# A nanobody against the strand surface of a calcium-binding protein

The surface we are covering is a set of strands, edged by loops, on a calcium-binding protein from Roseibium sp. RKSG952. One stretch offers small residues beside an arginine, and another displays several tyrosines. Our binder is a nanobody of 126 residues. Every structure and binding outcome here comes from computational prediction, and none is measured.

Target sequence: MSNSDDGITIEIDDGSGTVTFSDGTTGTFSDFESFVGTGSDDTFYADTGDTSYDGGDGTDTIDFSHEMGGVAVSLDEDGGSVRFHDGTTATFSNMEVVDGTEYNDIFYAGSGGYTISGDDGNDALYITSTEDYTITYSDDDDTSGTITFEDGSEVVFDSIENIYGGASDGTTVTDYDLY

Starting binder: QVQLVESGGGLVQAGGSLRLSCAASGRTSGLFPMGWFRQAQGKEREFVATIIFFIDLTYYTNSVKGRFTISRDDATNTVYLQMNSLKPEDTAIYYCAATDDYGTGGPDNPGEYDYWGQGTQVTVSS

Predicted structure:
Amino acid sequence: MSNSDDGITIEIDDGSGTVTFSDGTTGTFSDFESFVGTGSDDTFYADTGDTSYDGGDGTDTIDFSHEMGGVAVSLDEDGGSVRFHDGTTATFSNMEVVDGTEYNDIFYAGSGGYTISGDDGNDALYITSTEDYTITYSDDDDTSGTITFEDGSEVVFDSIENIYGGASDGTTVTDYDLY
Amino acid sequence: QVQLVESGGGLVQAGGSLRLSCAASGRTSGLFPMGWFRQAQGKEREFVATIIFFIDLTYYTNSVKGRFTISRDDATNTVYLQMNSLKPEDTAIYYCAATDDYGTGGPDNPGEYDYWGQGTQVTVSS
């Protein structure tokens, strides 16, 4: 299990950034286009622009909650990409946790082992896998649950108001062909 | 500020093919679902196909899969609907639709699309 006490928090704001280390000390930076985390649990507060983020080892979070509009996020086994409200995009890899915005967000995910939170807003998750899957909702919250794929990987979700996928498992999805 | 213009409709015999085009103009940055809906006389507007530009995923209503193909040309902000093996029941006005908002009600919900074309008539004779 990763030691979250050794991780860093990186926050991007309008072309500049702050890194906060596990002991509470901070540094600042500017003009970086890529960020690489530590071997521990790291958190990246992303901002618009062409940036790449690599969480490294550990359980790492990319967090969009500081954005001024909703995001569209695509996730696969090799990593992910995000389209921001201003149309710019970023890429990320080695992230296990994805936190949305307070706005309407769209997540596209298949097998790959992610934890996804939509946070506030009306959020949707599109299941992009062609594998069979099962959705198990939380007992008292139909916006949270776990999607289990044939390969045993899981997407754990919360604060997702709508889930869409193919017709493979018969859950309440529209009958579409995935690309 | 976005305008969508369909073309390519017409009269065709059953078994034939047509290719519809939808050209987007104006402020087209940020458009990321674009799709096709159709409305036959006396019926509600129904979903046909959509493409998600961001990741190039495509969605089709069941009655057209294997016969229709949606595609896009990023350089011209144009989406195409190749319609093969046409049937009389495909007769309808075909509308292009798009949005730049992050709508979450699904690709088949016309309420999730902010911009619509004027429509192009497709008539398939038996």

Numbering runs sequentially along each chain and follows no antibody scheme. At the start, the binder's CDR1 loop meets target A72 and R83, and CDR2 lies across target S74 and Y108. CDR3 stretches from target G70 to Y126, Y164 and Y176.

## CDR3 and its neighbouring loops

Trial 1 is I55R/T104V/G106E, and its predicted binding strength is far lower than that of the starting design. Beforehand, binder I55 rests against target S74 and Y108, T104 hydrogen-bonds to target N122, and G106 grazes target Y126 and Y164. The variant has no reliable placement on the target. Long, charged side chains may fit poorly beside those tyrosines, but we cannot separate the three mutations.

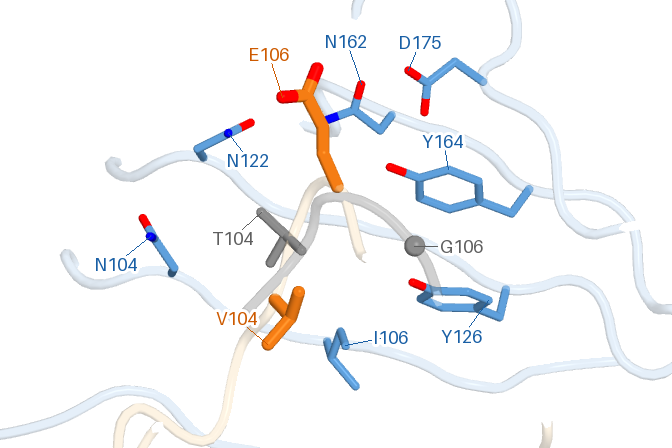
Binder T104V and G106E near target N122, Y126 and Y164, with old side chains in gray, new ones in orange and target residues in blue. Here and below, any dashes link polar atoms that lie close in one sampled model; the text goes by what most predictions agree on, which may be fewer bonds.

If the binder is given S29F/Y102F, as in trial 2, it is expected to bind worse. Binder S29, in CDR1, only brushes target R83. Binder Y102 lies over target G70, V71, A72 and I106 and hydrogen-bonds to the backbone of R83. The mutations add bulk at one site and remove a hydroxyl at the other. With no dependable model of the new complex, either could be responsible.

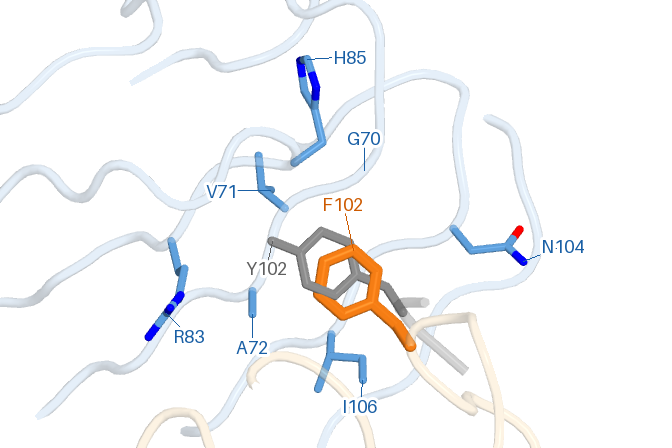
Binder Y102F beside target G70, V71, A72, R83 and I106.

Trial 3 brings G30L/F54W/P107V, a stronger predicted hit than the starting design. In CDR2, binder F54 touches target A72, S74 and R83, and the larger tryptophan also reaches V73, S81, V82 and Y108. Binder V107 keeps proline's packing against target Y126 and Y176 and adds backbone hydrogen bonds to them. Valine has the backbone NH that proline lacks, which may help. Binder L30 retains glycine's backbone bond to target R83. All three mutations are carried forward.

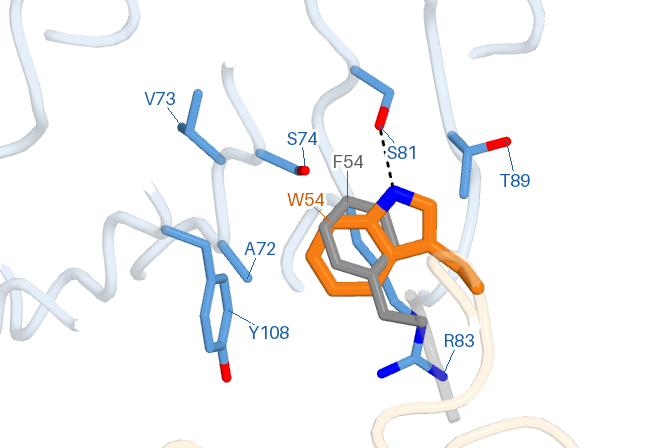
Binder F54W among target A72, S74, S81, R83 and Y108.

In trial 4, the S29D/W54F/V107P variant, modelled recognition of the target is poorer than for the best design so far. Binder D29 keeps serine's backbone bond to target R83. Phenylalanine at 54 loses target Y108, proline at 107 loses the backbone bonds to target Y126 and Y176, and binder T104 gives up its bond to target N122. Any of these losses could contribute.

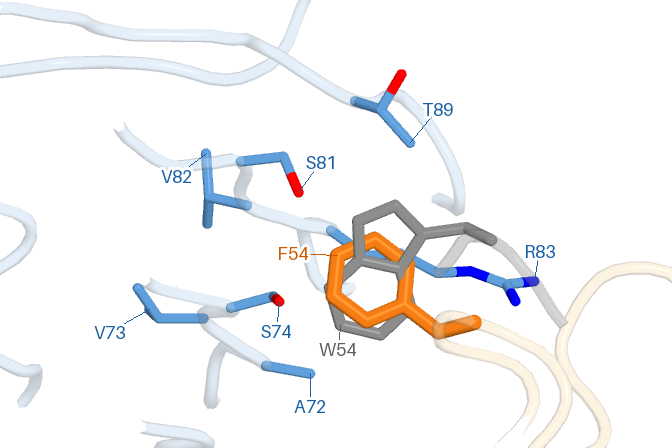
Binder W54F against target A72, V73, S74, S81, V82 and R83.

## The target strands around A72 and R83

With I52Y/Y102S in trial 5, the predicted affinity falls sharply. Binder I52 starts out against target Y108, where tyrosine would need more room. Serine at 102 is too short to replace a ring spread over target G70, V71, A72 and I106. Crowding and lost packing are both plausible, although the variant's position is too uncertain to show either.

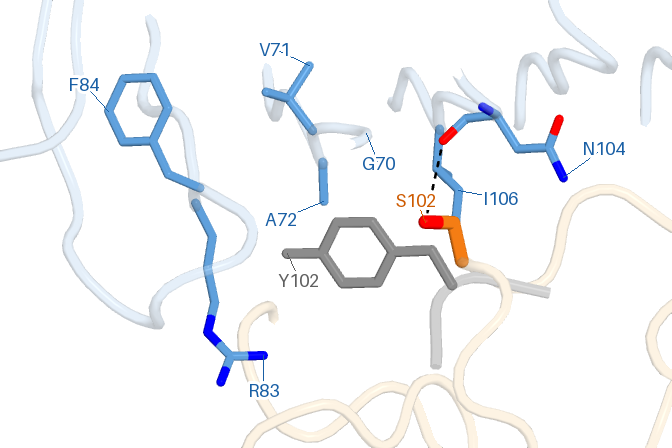
Binder Y102S beside target G70, V71, A72 and I106.

In trial 6, it would seem that D101S/Y102F leaves the computed affinity higher. Binder position 101 has no lasting target contact as either aspartate or serine. F102 keeps the tyrosine's packing and adds target H85. The backbone bond to target R83 passes from binder L30 to L31, while binder V107 and D108 lose hydrogen bonds to target Y176.

Y102F was also part of trial 2, so its companion mutation or the surrounding design evidently matters. The gain could come from the less polar ring or from removing the charge next door. We keep both mutations.

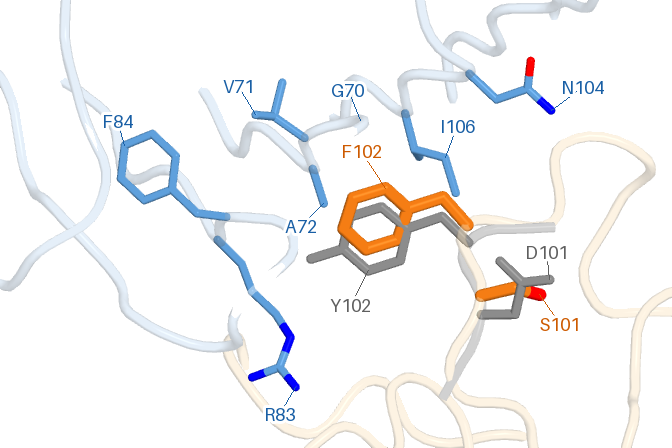
Binder Y102F and D101S with target G70, A72, R83 and I106.

Trial 7 is W54F/V107P, and its modelled binding strength seems far lower than for the best design so far. Binder W54 spreads across the target strands bearing A72 and R83, reaches T89 and Y108, and hydrogen-bonds to S81. Binder V107 bonds through its backbone to target Y126. Each replacement removes a hydrogen-bond donor, and no trustworthy binding arrangement emerges. This echoes trial 4, without telling us which position matters more.

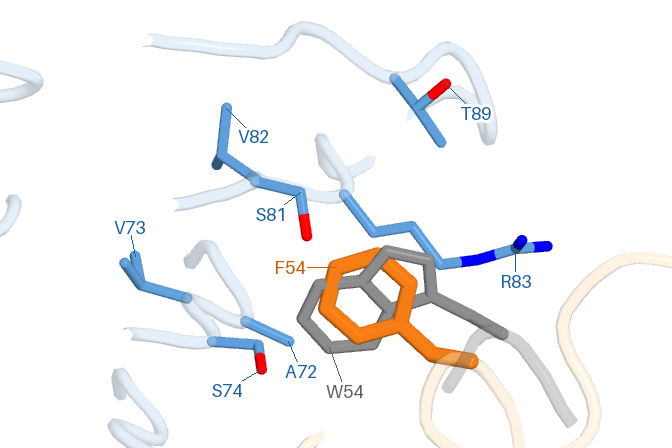
Binder W54F near target A72, S74, S81, R83 and T89.

If the binder is given F102L alone, in trial 8, it is predicted to bind worse. Leucine still touches target G70, V71 and I106 but loses A72 and H85, and binder L31 loses its backbone bond to target R83. Being hydrophobic is apparently not enough here. A flat ring probably covers these small target residues better than a branched chain.

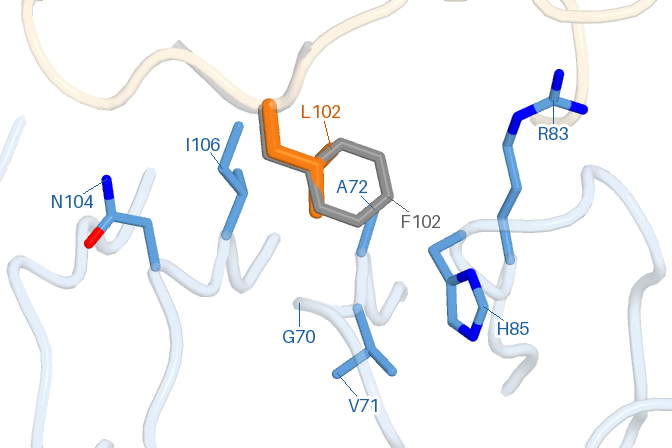
Binder F102L beside target G70, V71, A72, H85 and I106.

## The target's tyrosines and the binder loops around them

Trial 9 brings Y59I, a weaker predicted hit than the best design so far. Binder Y59, in CDR2, leans on target Y126. Isoleucine meets target V173 instead, and binder K65 picks up target T172. The new contacts seem a poor exchange, though that may reflect isoleucine's branched shape as much as the missing ring.

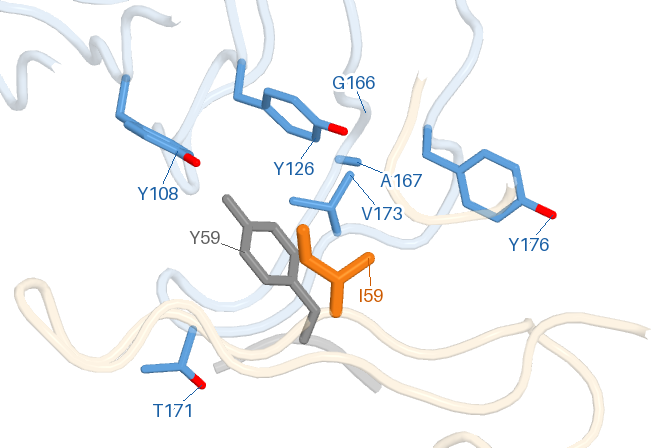
Binder Y59I near target Y108, Y126, V173 and Y176.

In trial 10, the L31E/T104N variant, computed recognition is much poorer. Binder L31 holds target R83 through its backbone. Binder T104 nestles against target N122, D123 and A124, hydrogen-bonding to N122 and, by its backbone, to N162 and Y164. Both replacements are more polar, and glutamate brings negative charge toward an acidic protein. That may be unfavorable, but the variant cannot be placed well enough to tell.

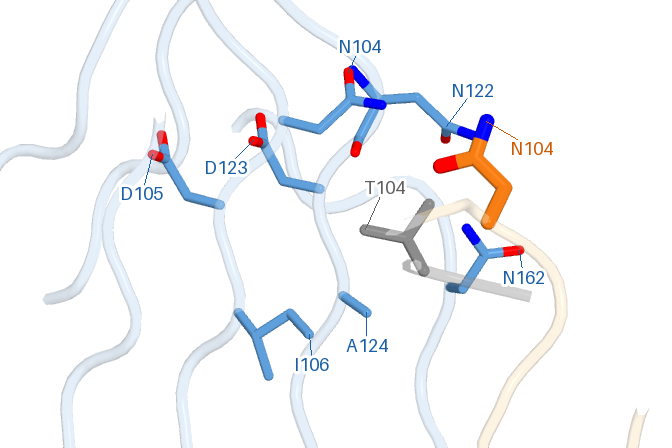
Binder T104N, with the variant laid onto the earlier design's pose, near target N122, D123, A124 and N162.

With P33S in trial 11, the predicted affinity rises. Neither residue at this CDR1 position makes steady contact with the target. Elsewhere, binder L30 gains a backbone bond to target R83 and binder G103 gains one to target Y126, while binder T104 slips off target D123. The effect is presumably indirect, perhaps because removing proline lets the loops settle differently. P33S is carried forward.

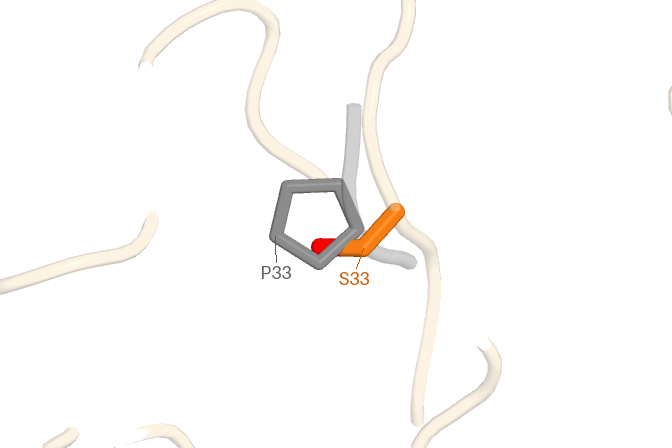
Binder P33S, with no target residue close enough to be drawn.

In trial 12, L57P/F102M appears to leave the modelled affinity far lower. Proline at binder position 57 loses leucine's contact with target Y108 and may distort CDR2. Methionine at 102 keeps target G70, V71 and A72 but misses I106. The backbone bonds from binder G103 to target Y126 and from binder T104 to target N162 also go, although T104 gains contacts at target N122 and D123. Either mutation could account for the drop.

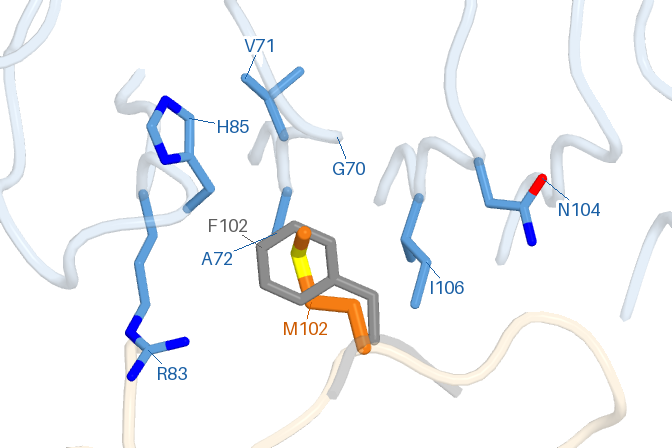
Binder F102M beside target G70, V71, A72 and I106.

Trial 13 is Y59S/T104V, and its predicted binding strength seems about level with the best design so far. Serine at 59 leaves target Y126 and only skims Y176, D177 and L178, while binder L57 gains target Y179. Valine, shaped much like threonine, keeps target I106 and A124 and adds N122. Its backbone bond to target Y164 survives, but that to N162 does not.

The pair is not kept, but it suggests that a ring at 59 is dispensable. It also shifts suspicion in trial 1 toward the charged mutations.

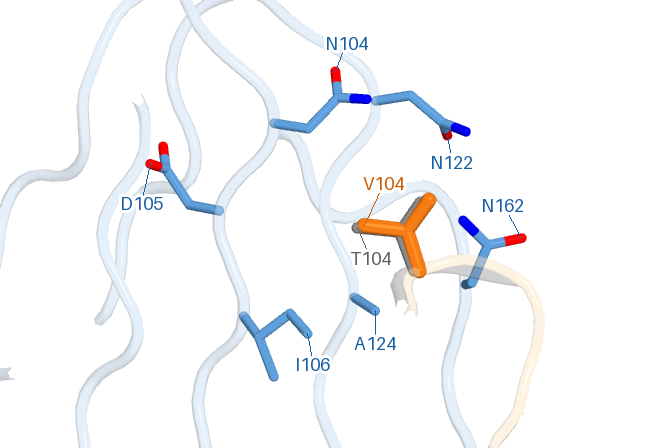
Binder T104V among target I106, N122, A124 and N162.

## CDR2 and the ring positions

If the binder is given D56G, in trial 14, it is expected to bind much as before. Neither aspartate nor glycine at this CDR2 position holds on to the target, and the loss of packing between binder D108 and target Y176 has no evident cost. The design keeps D56.

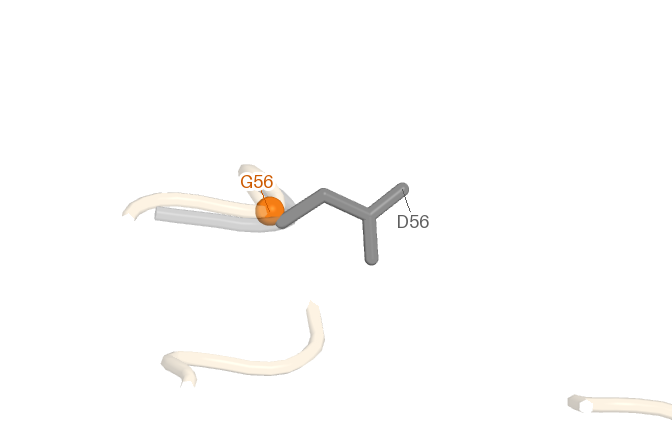
Binder D56G, with no target residue near enough to appear.

Trial 15 brings I55L, a predicted hit comparable to the best design so far. Leucine sits against target S74 and Y108 just as isoleucine does, although binder L31 loses its backbone bond to target R83. Either of these similarly sized hydrophobic side chains seems to serve, and I55 stays.

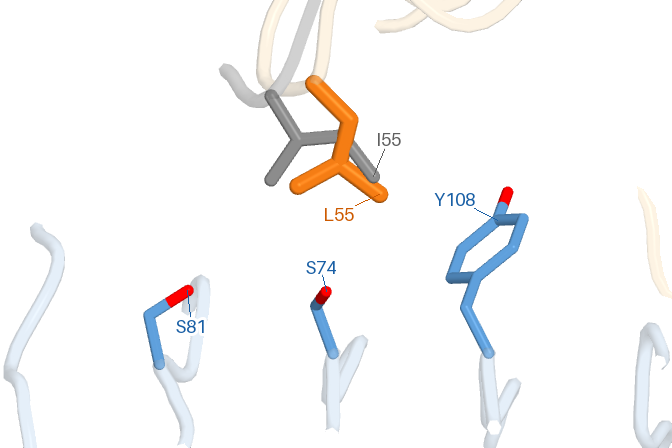
Binder I55L beside target S74, S81 and Y108.

In trial 16, the S33A/F102Y/V107P variant, predicted recognition is poorer. Binder position 33 remains without steady target contact. Tyrosine at 102 keeps the ring's packing and adds hydrogen bonds to target R83 and F84. Proline at 107 touches target Y126 and Y176 but loses valine's backbone bond to Y126. The added bonds do not rescue the variant, and proline is again a suspect, though it is not isolated.

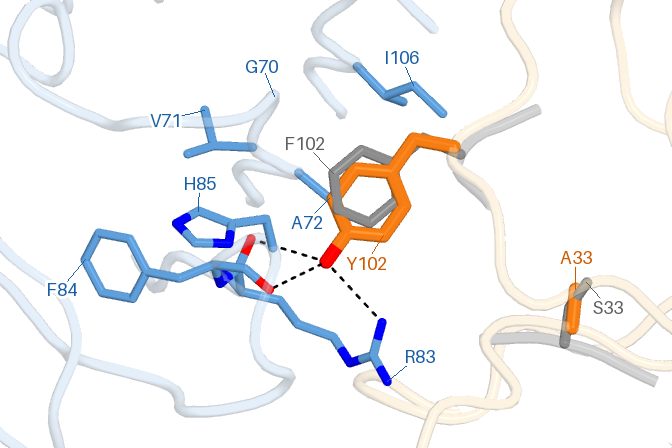
Binder F102Y and S33A with target G70, A72, R83, F84 and I106.

With W54F/F102Y in trial 17, the computed affinity stays about where it is. Phenylalanine at 54 covers the same target residues as tryptophan, plus T89. Tyrosine at 102 keeps its packing and bonds to the backbone of target G70, while binder L31 loses its bond to target R83. Neither mutation is adopted. Since these ring swaps are tolerated together when V107 is present, V107P becomes the likelier cause in trials 4, 7 and 16.

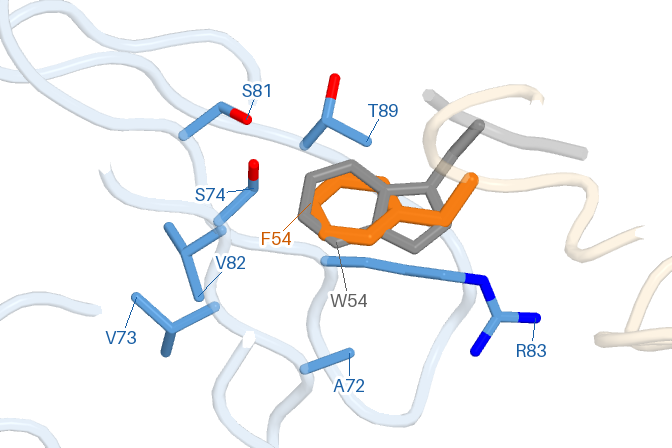
Binder W54F over target A72, V73, S74, S81, R83 and T89.

## The whole interface

The best design overall comes from trial 11 and carries G30L/P33S/F54W/D101S/Y102F/P107V. It is predicted to bind far better than the start, with moderate confidence in the modelled interface.

Final binder: QVQLVESGGGLVQAGGSLRLSCAASGRTSLLFSMGWFRQAQGKEREFVATIIFWIDLTYYTNSVKGRFTISRDDATNTVYLQMNSLKPEDTAIYYCAATDSFGTGGVDNPGEYDYWGQGTQVTVSS

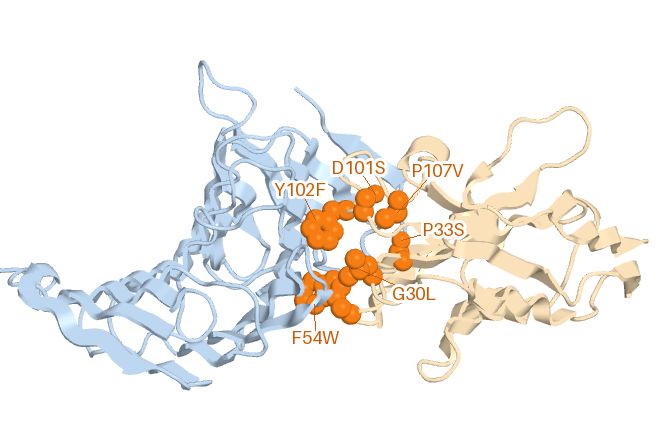
The final complex, with the target in pale blue, the binder in pale orange and side chains that differ from the start as orange spheres.

So what does this target want? The predictions favor aromatic rings at binder positions 54 and 102. Tryptophan at 54 covers the target strands around S74 and R83, and phenylalanine at 102 spans target G70, V71, A72 and I106. The pairing of F54 with Y102 does about as well. Aliphatic side chains at binder 55 and 57 cover target Y108.

In CDR3, the predictions favor a backbone free to hydrogen-bond with target Y126 and Y164. The best design provides this with glycines at binder 103, 105 and 106, a compact branched residue at 104 and valine at 107. Away from the contact surface, serine is favored over proline at binder 33.

The clearest things to avoid in the binder are leucine at 102 and isoleucine at 59, each tested alone. On evidence from combined mutations only, the predictions also disfavor proline at 57 or 107, serine or methionine at 102, asparagine at 104, and the charged residues tried at 31, 55 and 106.